A tryptophan on the helical face of the target is the most distinctive feature of this site: a broad, flat aromatic ring that can stack against nonpolar side chains and still offer one polar group for hydrogen bonding. The target is a WXG100 family type VII secretion target from Nocardia, one of a family of small helical proteins exported by type VII secretion systems. The binder is a 72-residue minibinder whose two helices both lie against it. The structures and outcomes described here are computational predictions; no binding was measured.

Target sequence: MSDEMLYDQATITTLVSDLKEQFGQLTAAGQDMEDAANKLEAAWANNSALEGFQGVHSNWKNEYADSLHTLNQVAIAVENAMQSALGADKKIGDGFGGI

Starting binder sequence: SLKKLLKELEKQYEKQKESDKKDLKVLEKIVEKAKELNDEEIIEKAEEAIESVESDLEAVEAALEFIRKMLS

The tryptophan is target Trp60. In the starting model, binder Tyr13 and Ala59 lay against it, and Asp56 hydrogen-bonded to it. A second tryptophan, target Trp44, sat among binder Leu2, Leu6, Phe66 and Met70, with target Leu40 and Phe53 close by. Further along, the middle and end of binder helix 1 ran past target Leu15, Thr11 and Asp8, while the start of helix 2 met target Ala77 and Val78. Each round below made two replacements in the baseline, the best design so far.

## Round 1: Gln12→Gly + Val26→Ile

With Gln12→Gly + Val26→Ile, both in helix 1, the binder was expected to enhance affinity, and it became the new baseline. Gln12 had rested on target Asp32 and Met33; Gly12 kept only a slight contact with Met33. Val26 had no steady partner, whereas Ile26 reached target Leu15, Asp18 and Leu19. The added nonpolar contact at 26 probably helped, but the pair was never separated, so glycine's share is unknown.

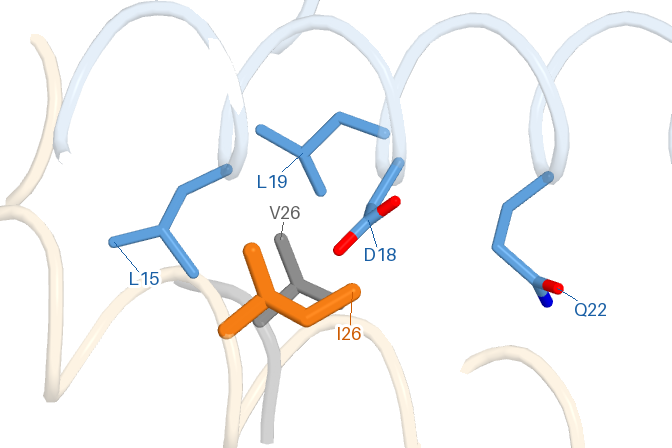
Close-up of binder Val26→Ile near target Leu15, Asp18, Leu19 and Gln22, with the old side chain in gray, the new one in orange and the target's residues in blue. Throughout, dashed lines are the polar contacts of just the one model drawn; the text counts only contacts that most of the models share.

## Round 2: Tyr13→Trp + Phe66→Ile

Tyr13→Trp + Phe66→Ile was expected to reduce affinity, so the baseline stayed as it was. Tyr13, in helix 1, had touched target Met33 and Trp60 and hydrogen-bonded to His57. Trp13 touched all three and Phe53 as well, but without the hydrogen bond. In helix 2, Phe66 had covered target Trp44, Gly52, Phe53 and Val56; Ile66 kept only Phe53 and Val56. The lost hydrogen bond and the smaller nonpolar surface may both have counted, and the round cannot divide the blame.

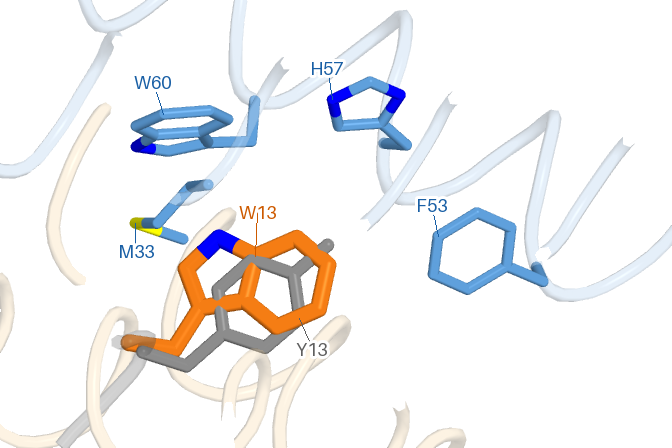
Close-up of binder Tyr13→Trp with target Met33, Phe53, His57 and Trp60.

## Round 3: Leu37→Ile + Glu41→Lys

Leu37→Ile + Glu41→Lys was expected to leave affinity about the same, and the baseline was kept. Leu37, at the end of helix 1, had met target Met5, Asp8 and Gln9, while Ile37 held on to Asp8 alone. At the start of helix 2, Glu41 had rested against target Ala77, and Lys41 hardly reached it. Binder Lys33 also lost a salt bridge with target Asp8. These contacts perhaps contributed little to the predicted affinity.

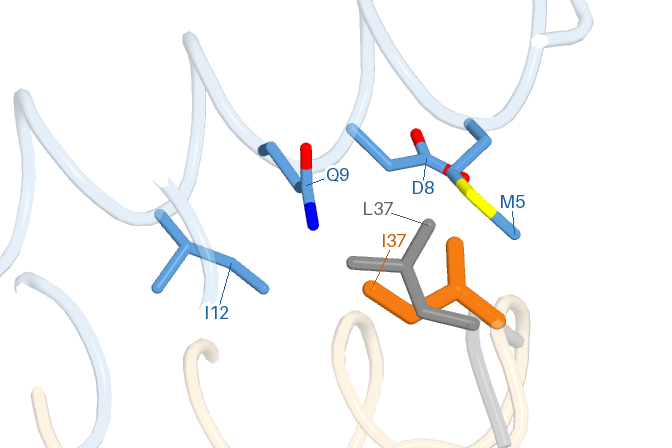
Close-up of binder Leu37→Ile with target Met5, Asp8, Gln9 and Ile12.

## Round 4: Ser19→Ile + Lys33→His

Ser19→Ile + Lys33→His was expected to enhance affinity, and the design carrying both became the baseline. Ser19, midway along helix 1, had hydrogen-bonded to target Gln22. Ile19 made a hydrogen bond to Gln22 through its own backbone and spread its side chain over target Gln25 and Leu26. Lys33 had paired with target Asp8 in a salt bridge; His33 gave that up but stayed against Thr11 and Ile12. The new nonpolar contact at 19 may have outweighed the lost charge pair, though the two replacements were not tested apart.

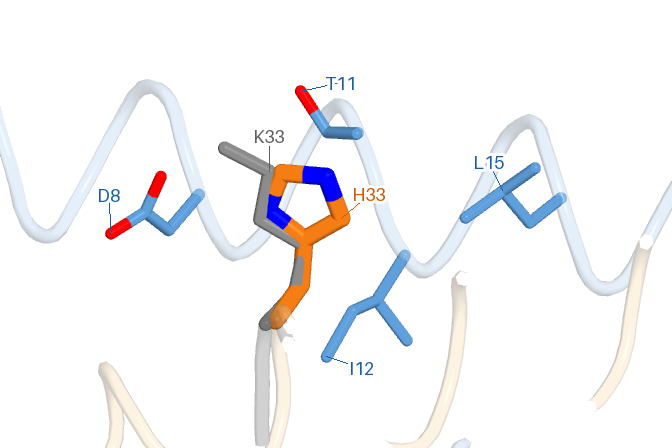
Close-up of binder Lys33→His with target Asp8, Thr11, Ile12 and Leu15.

## Round 5: Leu37→Ile + Ala63→Asn

For Leu37→Ile + Ala63→Asn, no real change in affinity was expected, and the baseline stood. Ile37 kept target Met5 and Asp8 but let go of Gln9. In helix 2, Ala63 had sat against target Val56; Asn63 did the same and added side-chain hydrogen bonds to the backbone of Val56 and His57. The likely cost of drawing a polar side chain out of water may have cancelled that gain.

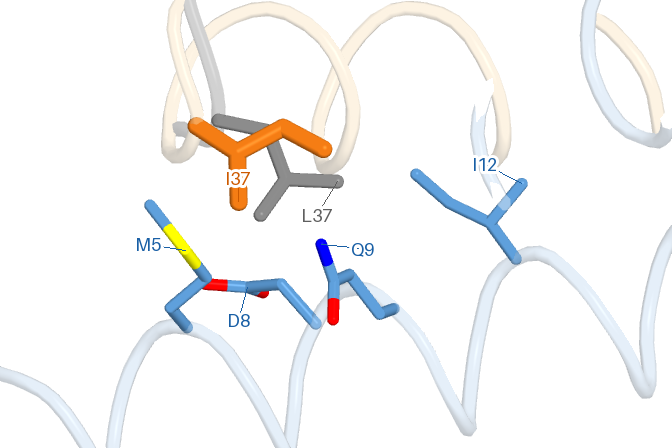
Close-up of binder Leu37→Ile with target Met5, Asp8, Gln9 and Ile12.

## Round 6: His33→Glu + Ser55→Lys

His33→Glu + Ser55→Lys was predicted to be neutral for affinity, so neither was carried forward. Both His33 and Glu33 lay along target Thr11 and Ile12, but Glu33 also brought a negative charge close to target Asp8. In helix 2, Ser55 had little contact with target Glu63, while Lys55 settled against it. The contact retained at 33 and gained at 55 may have made up for the repulsion near Asp8.

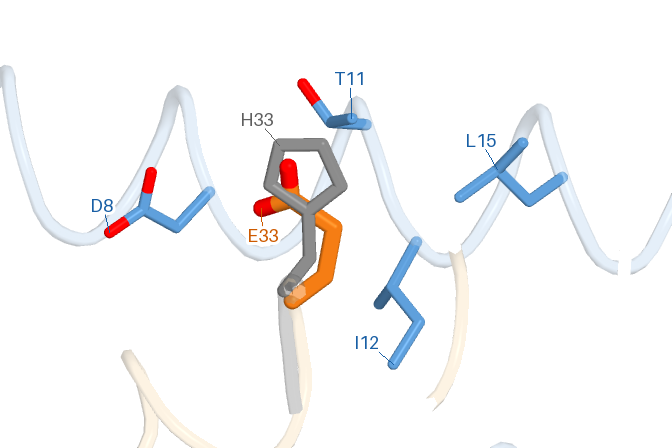
Close-up of binder His33→Glu with target Asp8, Thr11, Ile12 and Leu15.

## Round 7: Leu6→Phe + Leu9→Val

Leu6→Phe + Leu9→Val was expected to make little difference to affinity, and the baseline remained. Both positions belong to the first turns of helix 1. Phe6 touched the same target residues as Leu6, namely Leu40 and Trp44. Leu9 had reached target Met33, Ala36, Ala37, Leu40 and Phe53; the shorter Val9 kept Ala36, Leu40 and Phe53. This greasy patch seems to accept nonpolar side chains of different sizes.

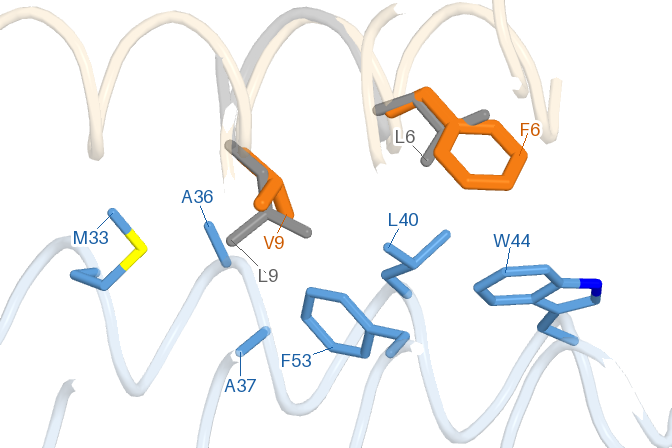
Close-up of binder Leu9→Val and Leu6→Phe with target Met33, Ala36, Ala37, Leu40, Trp44 and Phe53.

## Round 8: Ile26→Tyr + Ser52→Asn

Ile26→Tyr + Ser52→Asn was expected to hold affinity level, leaving the baseline in place. Ile26 had covered target Leu15, Asp18 and Leu19, and Tyr26 covered these plus Gln22. In helix 2, Ser52 had hydrogen-bonded to target Thr70 and lain against Thr70 and Ser67. Asn52 kept the hydrogen bond, added one to the backbone of target Asp66, and touched Asp66 and Ser67. Elsewhere, binder Ile30 lost target Val74. The contacts alone do not show why the additions brought no predicted gain.

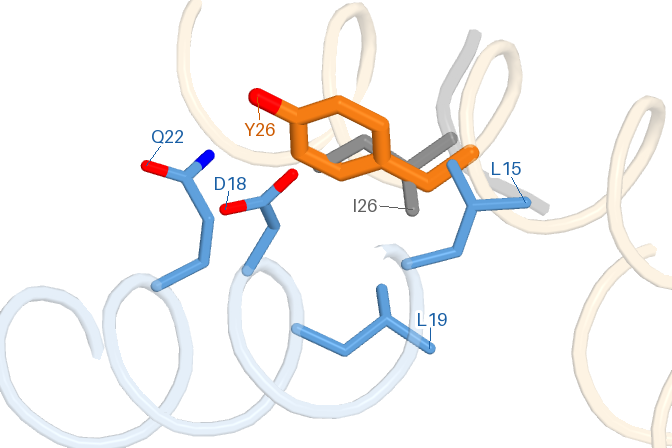
Close-up of binder Ile26→Tyr with target Leu15, Asp18, Leu19 and Gln22.

## Round 9: Glu36→Arg + Asp56→His

Glu36→Arg + Asp56→His was expected to enhance affinity, and both replacements entered the baseline. Glu36, near the end of helix 1, had placed its negative charge close to target Asp8; Arg36 formed a salt bridge with it instead. In helix 2, Asp56 had hydrogen-bonded to target Trp60 and to the backbone of Tyr64, beside Glu63. His56 kept the bond to Trp60 and lay against Trp60, Glu63, Tyr64 and Ser67. Each replacement removed a negative charge beside an acidic target residue, a likely reason for the gain, although their shares are unknown.

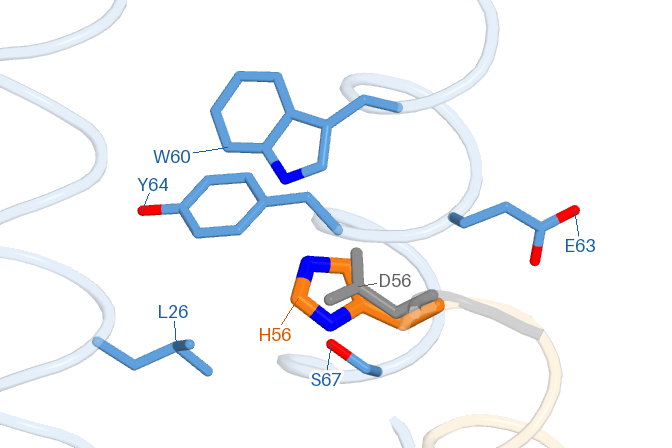
Close-up of binder Asp56→His with target Leu26, Trp60, Glu63, Tyr64 and Ser67.

## Round 10: Ile26→Lys + Ile42→Thr

Ile26→Lys + Ile42→Thr was expected to leave affinity much as it was, so the baseline did not move. Lys26 kept Ile26's contacts with target Leu15, Asp18 and Leu19 and added a salt bridge to Asp18. At the start of helix 2, Ile42 had rested on target Ala77 and Val78, which the smaller, more polar Thr42 scarcely met. The new charge pair may have balanced the nonpolar contact lost at 42.

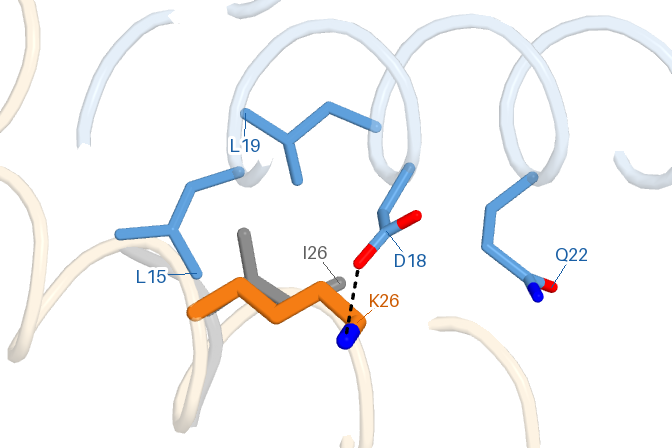
Close-up of binder Ile26→Lys with target Leu15, Asp18, Leu19 and Gln22.

## Round 11: Ile30→Leu + Ala46→Gly

Ile30→Leu + Ala46→Gly was expected to have almost no effect on affinity, and the baseline was retained. Ile30, in the second half of helix 1, had touched target Leu15 and Leu19; Leu30 kept Leu15 and exchanged Leu19 for Val74. In helix 2, both Ala46 and Gly46 had only faint contact with target Val74. Swapping one nonpolar neighbor for another probably kept the balance at 30.

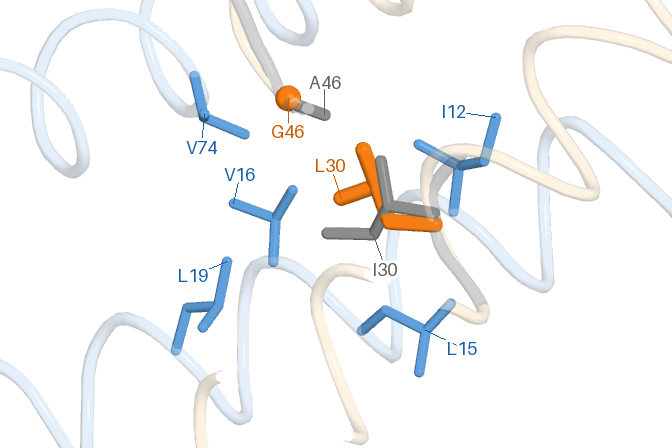
Close-up of binder Ile30→Leu and Ala46→Gly with target Ile12, Leu15, Val16, Leu19 and Val74.

## Round 12: Gln16→Leu + Leu37→Ile

Gln16→Leu + Leu37→Ile was expected to keep affinity about even, and the baseline stayed. Gln16, in helix 1, had hydrogen-bonded to target Trp60 and to the backbone of Leu26, while also touching Leu26, Met33, Trp60 and Tyr64. Leu16 lost both hydrogen bonds but lay against target Ala29, Met33 and Trp60. Ile37 again kept Met5 and Asp8 without Gln9. Nonpolar contact at 16 may have stood in for the lost polar bonds.

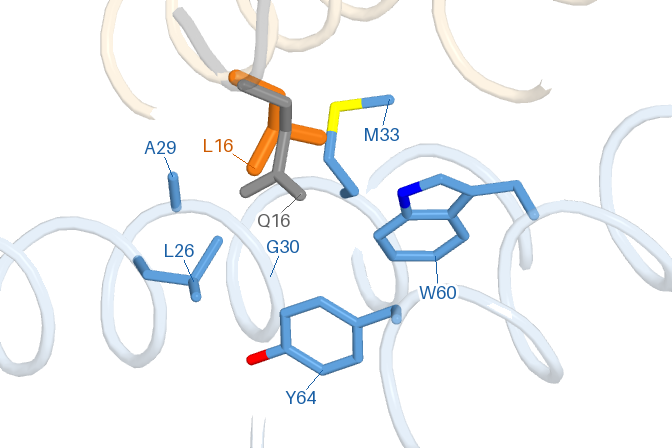
Close-up of binder Gln16→Leu with target Leu26, Ala29, Gly30, Met33, Trp60 and Tyr64.

## Round 13: Ala59→Val + Ile67→Met

Ala59→Val + Ile67→Met was predicted to give similar affinity, so the baseline was unchanged. Both sit in helix 2. Val59 met the same target residues as Ala59, which were Asn59, Trp60 and Glu63, and Met67 stayed on target Phe53 just as Ile67 had. With the partners the same and the side chains still nonpolar, a flat result is unsurprising.

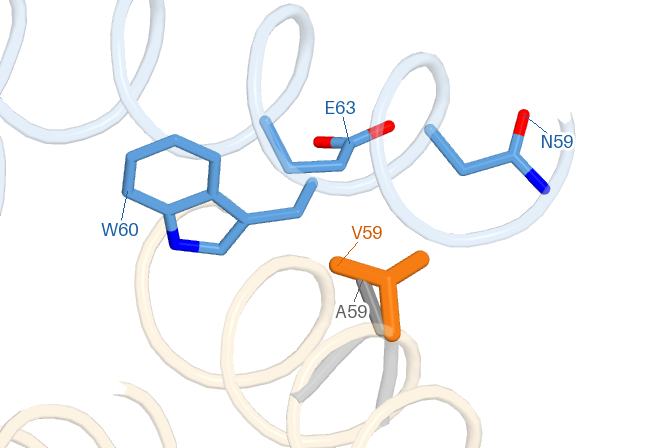
Close-up of binder Ala59→Val with target Asn59, Trp60 and Glu63.

## Round 14: Leu2→Ala + Met70→Val

Leu2→Ala + Met70→Val was expected to cause no clear shift in affinity, and the baseline held. These positions lie at opposite ends of the chain, yet both face target Trp44, and both smaller side chains still touched it. Binder Phe66, however, lost its contact with Trp44, and Ile67 lost target Phe53. The nonpolar contact that remained around Trp44 was perhaps enough.

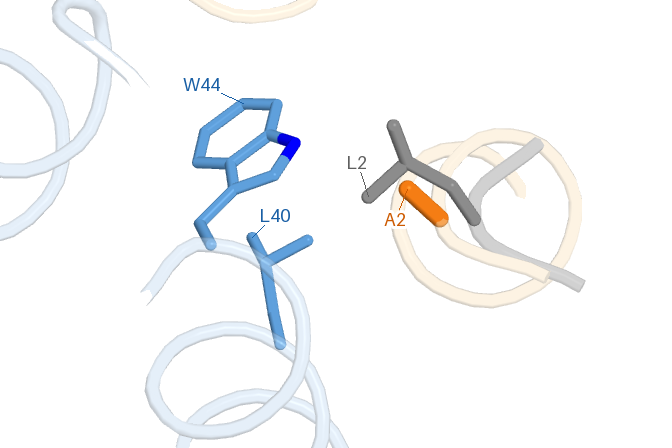
Close-up of binder Leu2→Ala with target Leu40 and Trp44.

## Round 15: Leu37→Gln + Ala49→Leu

Leu37→Gln + Ala49→Leu was expected to reduce affinity by a large margin, and the baseline was kept. Leu37 had lain against target Met5, Asp8 and Gln9, while polar Gln37 had only weak contact with Met5, Asp8 and Ile12. In helix 2, Ala49 had touched target Thr70; Leu49 touched Thr70, Leu71 and Val74. Lost nonpolar contact at 37 may be part of the cause, but the contacts do not explain so large a drop, and the effect of Leu49 was not isolated.

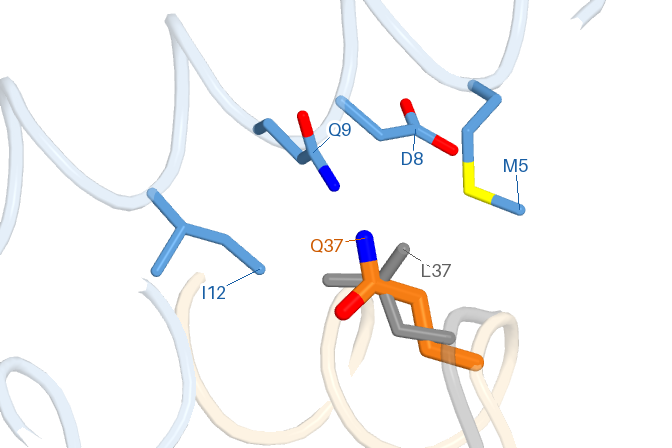
Close-up of binder Leu37→Gln with target Met5, Asp8, Gln9 and Ile12.

## Round 16: Leu5→Ile + Glu41→Gln

Leu5→Ile + Glu41→Gln was expected to be neutral for affinity, and the baseline went on unaltered. Near the start of helix 1, Leu5 and Ile5 both rested on target Lys39 and Leu40. Glu41 had touched target Ala77, and Gln41 nearly lost that contact. The charge at 41 seems to matter little, as its only listed neighbor here was a small nonpolar residue.

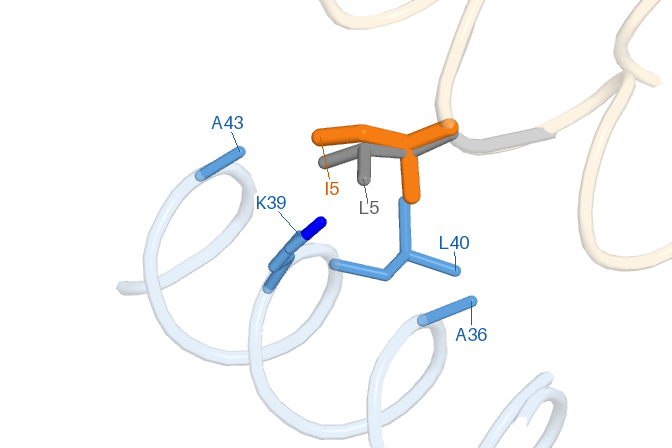
Close-up of binder Leu5→Ile with target Ala36, Lys39, Leu40 and Ala43.

## Round 17: Ile26→Val + Ala59→Tyr

Ile26→Val + Ala59→Tyr was expected to bring no meaningful change in affinity, so the baseline was not replaced. Val26 kept target Leu15 and Leu19 but not Asp18. Tyr59 stayed by target Asn59 and Glu63 while losing Trp60, even though it was much larger than Ala59. The nonpolar contact kept at 26 may have been sufficient there.

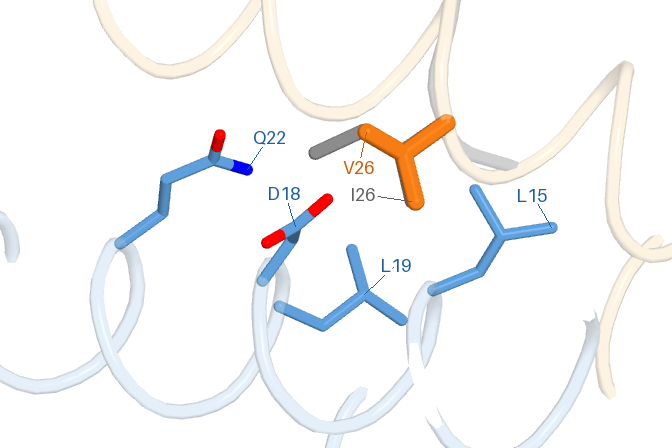
Close-up of binder Ile26→Val with target Leu15, Asp18, Leu19 and Gln22.

## Round 18: Ile67→Val + Met70→Leu

Ile67→Val + Met70→Leu was expected to give roughly equal affinity, and the baseline remained in force. Val67 still met target Phe53, and Leu70 still met target Trp44. Some contacts elsewhere slipped: binder Leu6 lost Trp44, Leu9 lost Leu40, and His56 no longer lay against Trp60. At the replaced positions, one nonpolar side chain probably served as well as another.

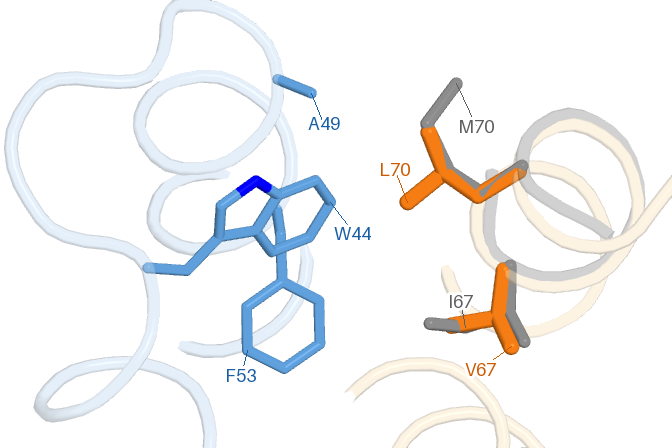
Close-up of binder Met70→Leu and Ile67→Val with target Trp44, Ala49 and Phe53.

## Round 19: Gln16→Leu + Asp23→Asn

Gln16→Leu + Asp23→Asn was expected to match the baseline's affinity, and neither was adopted. Leu16 again gave up the hydrogen bonds to target Trp60 and the Leu26 backbone, resting on Ala29, Met33 and Trp60. Asp23, also in helix 1, had hydrogen-bonded to target Gln22; Asn23 lost that bond but still touched Leu19 and Gln22. Retained contact at both positions may have softened the loss of polar bonds.

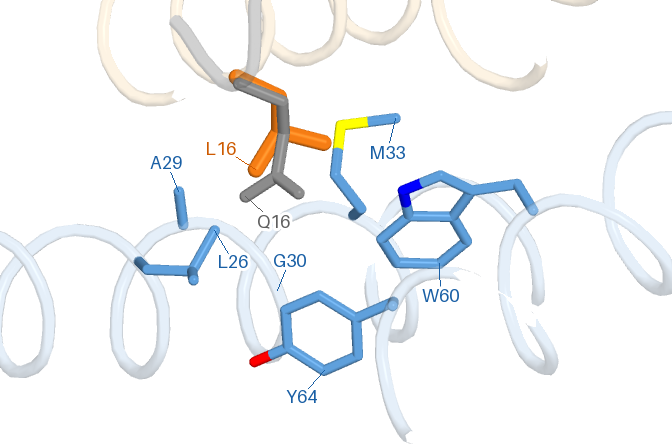
Close-up of binder Gln16→Leu with target Leu26, Ala29, Gly30, Met33, Trp60 and Tyr64.

## The best design

The best design was the baseline set in round 9. It carried Gln12→Gly, Ser19→Ile, Val26→Ile, Lys33→His, Glu36→Arg and Asp56→His, and its predicted affinity was far better than that of the start.

Final binder sequence: SLKKLLKELEKGYEKQKEIDKKDLKILEKIVEHAKRLNDEEIIEKAEEAIESVESHLEAVEAALEFIRKMLS

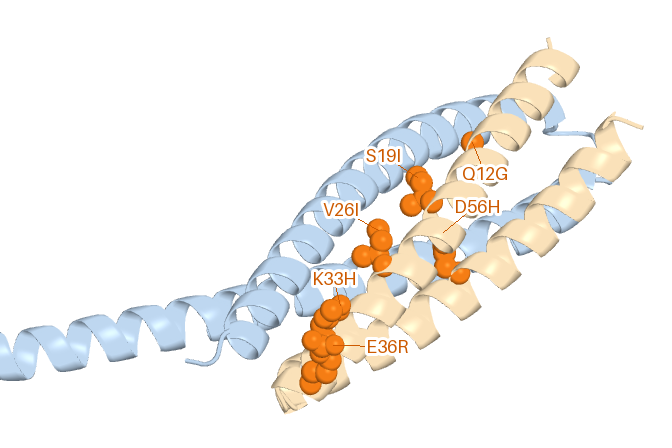
The whole final complex, with the target in pale blue, the binder in pale orange and the side chains that differ from the start as orange spheres.

## What this target wants from a binder

The predictions favor a nonpolar surface around target Trp44, Leu40 and Phe53, supplied by binder positions 2, 5, 6, 9, 66, 67 and 70. Most of these accepted nonpolar side chains of other sizes. Position 66 is the one to treat with care: Phe66→Ile was part of a losing pair, so phenylalanine is the safer choice there, as is tyrosine at 13, which reaches Trp60 and His57.

Along the middle of helix 1, the predictions favor isoleucine at 19, over target Gln25 and Leu26, and a side chain at 26 that can reach Leu15 and Leu19. Valine, tyrosine and lysine at 26 did about as well as isoleucine. Position 16 beside Trp60 tolerated either glutamine or leucine.

Charge matters most clearly near target Asp8 and Glu63. Arginine at 36 and histidine at 56 arrived together in a winning pair, and both replaced acidic residues. Adding negative charge near these residues looks unwise, although Glu33 near Asp8 was neutral when paired with Lys55.

At position 37, leucine and isoleucine were interchangeable in the predictions. Glutamine there, combined with leucine at 49, gave the steepest predicted loss. Until the two are tested apart, the cautious course is to keep 37 nonpolar and 49 small.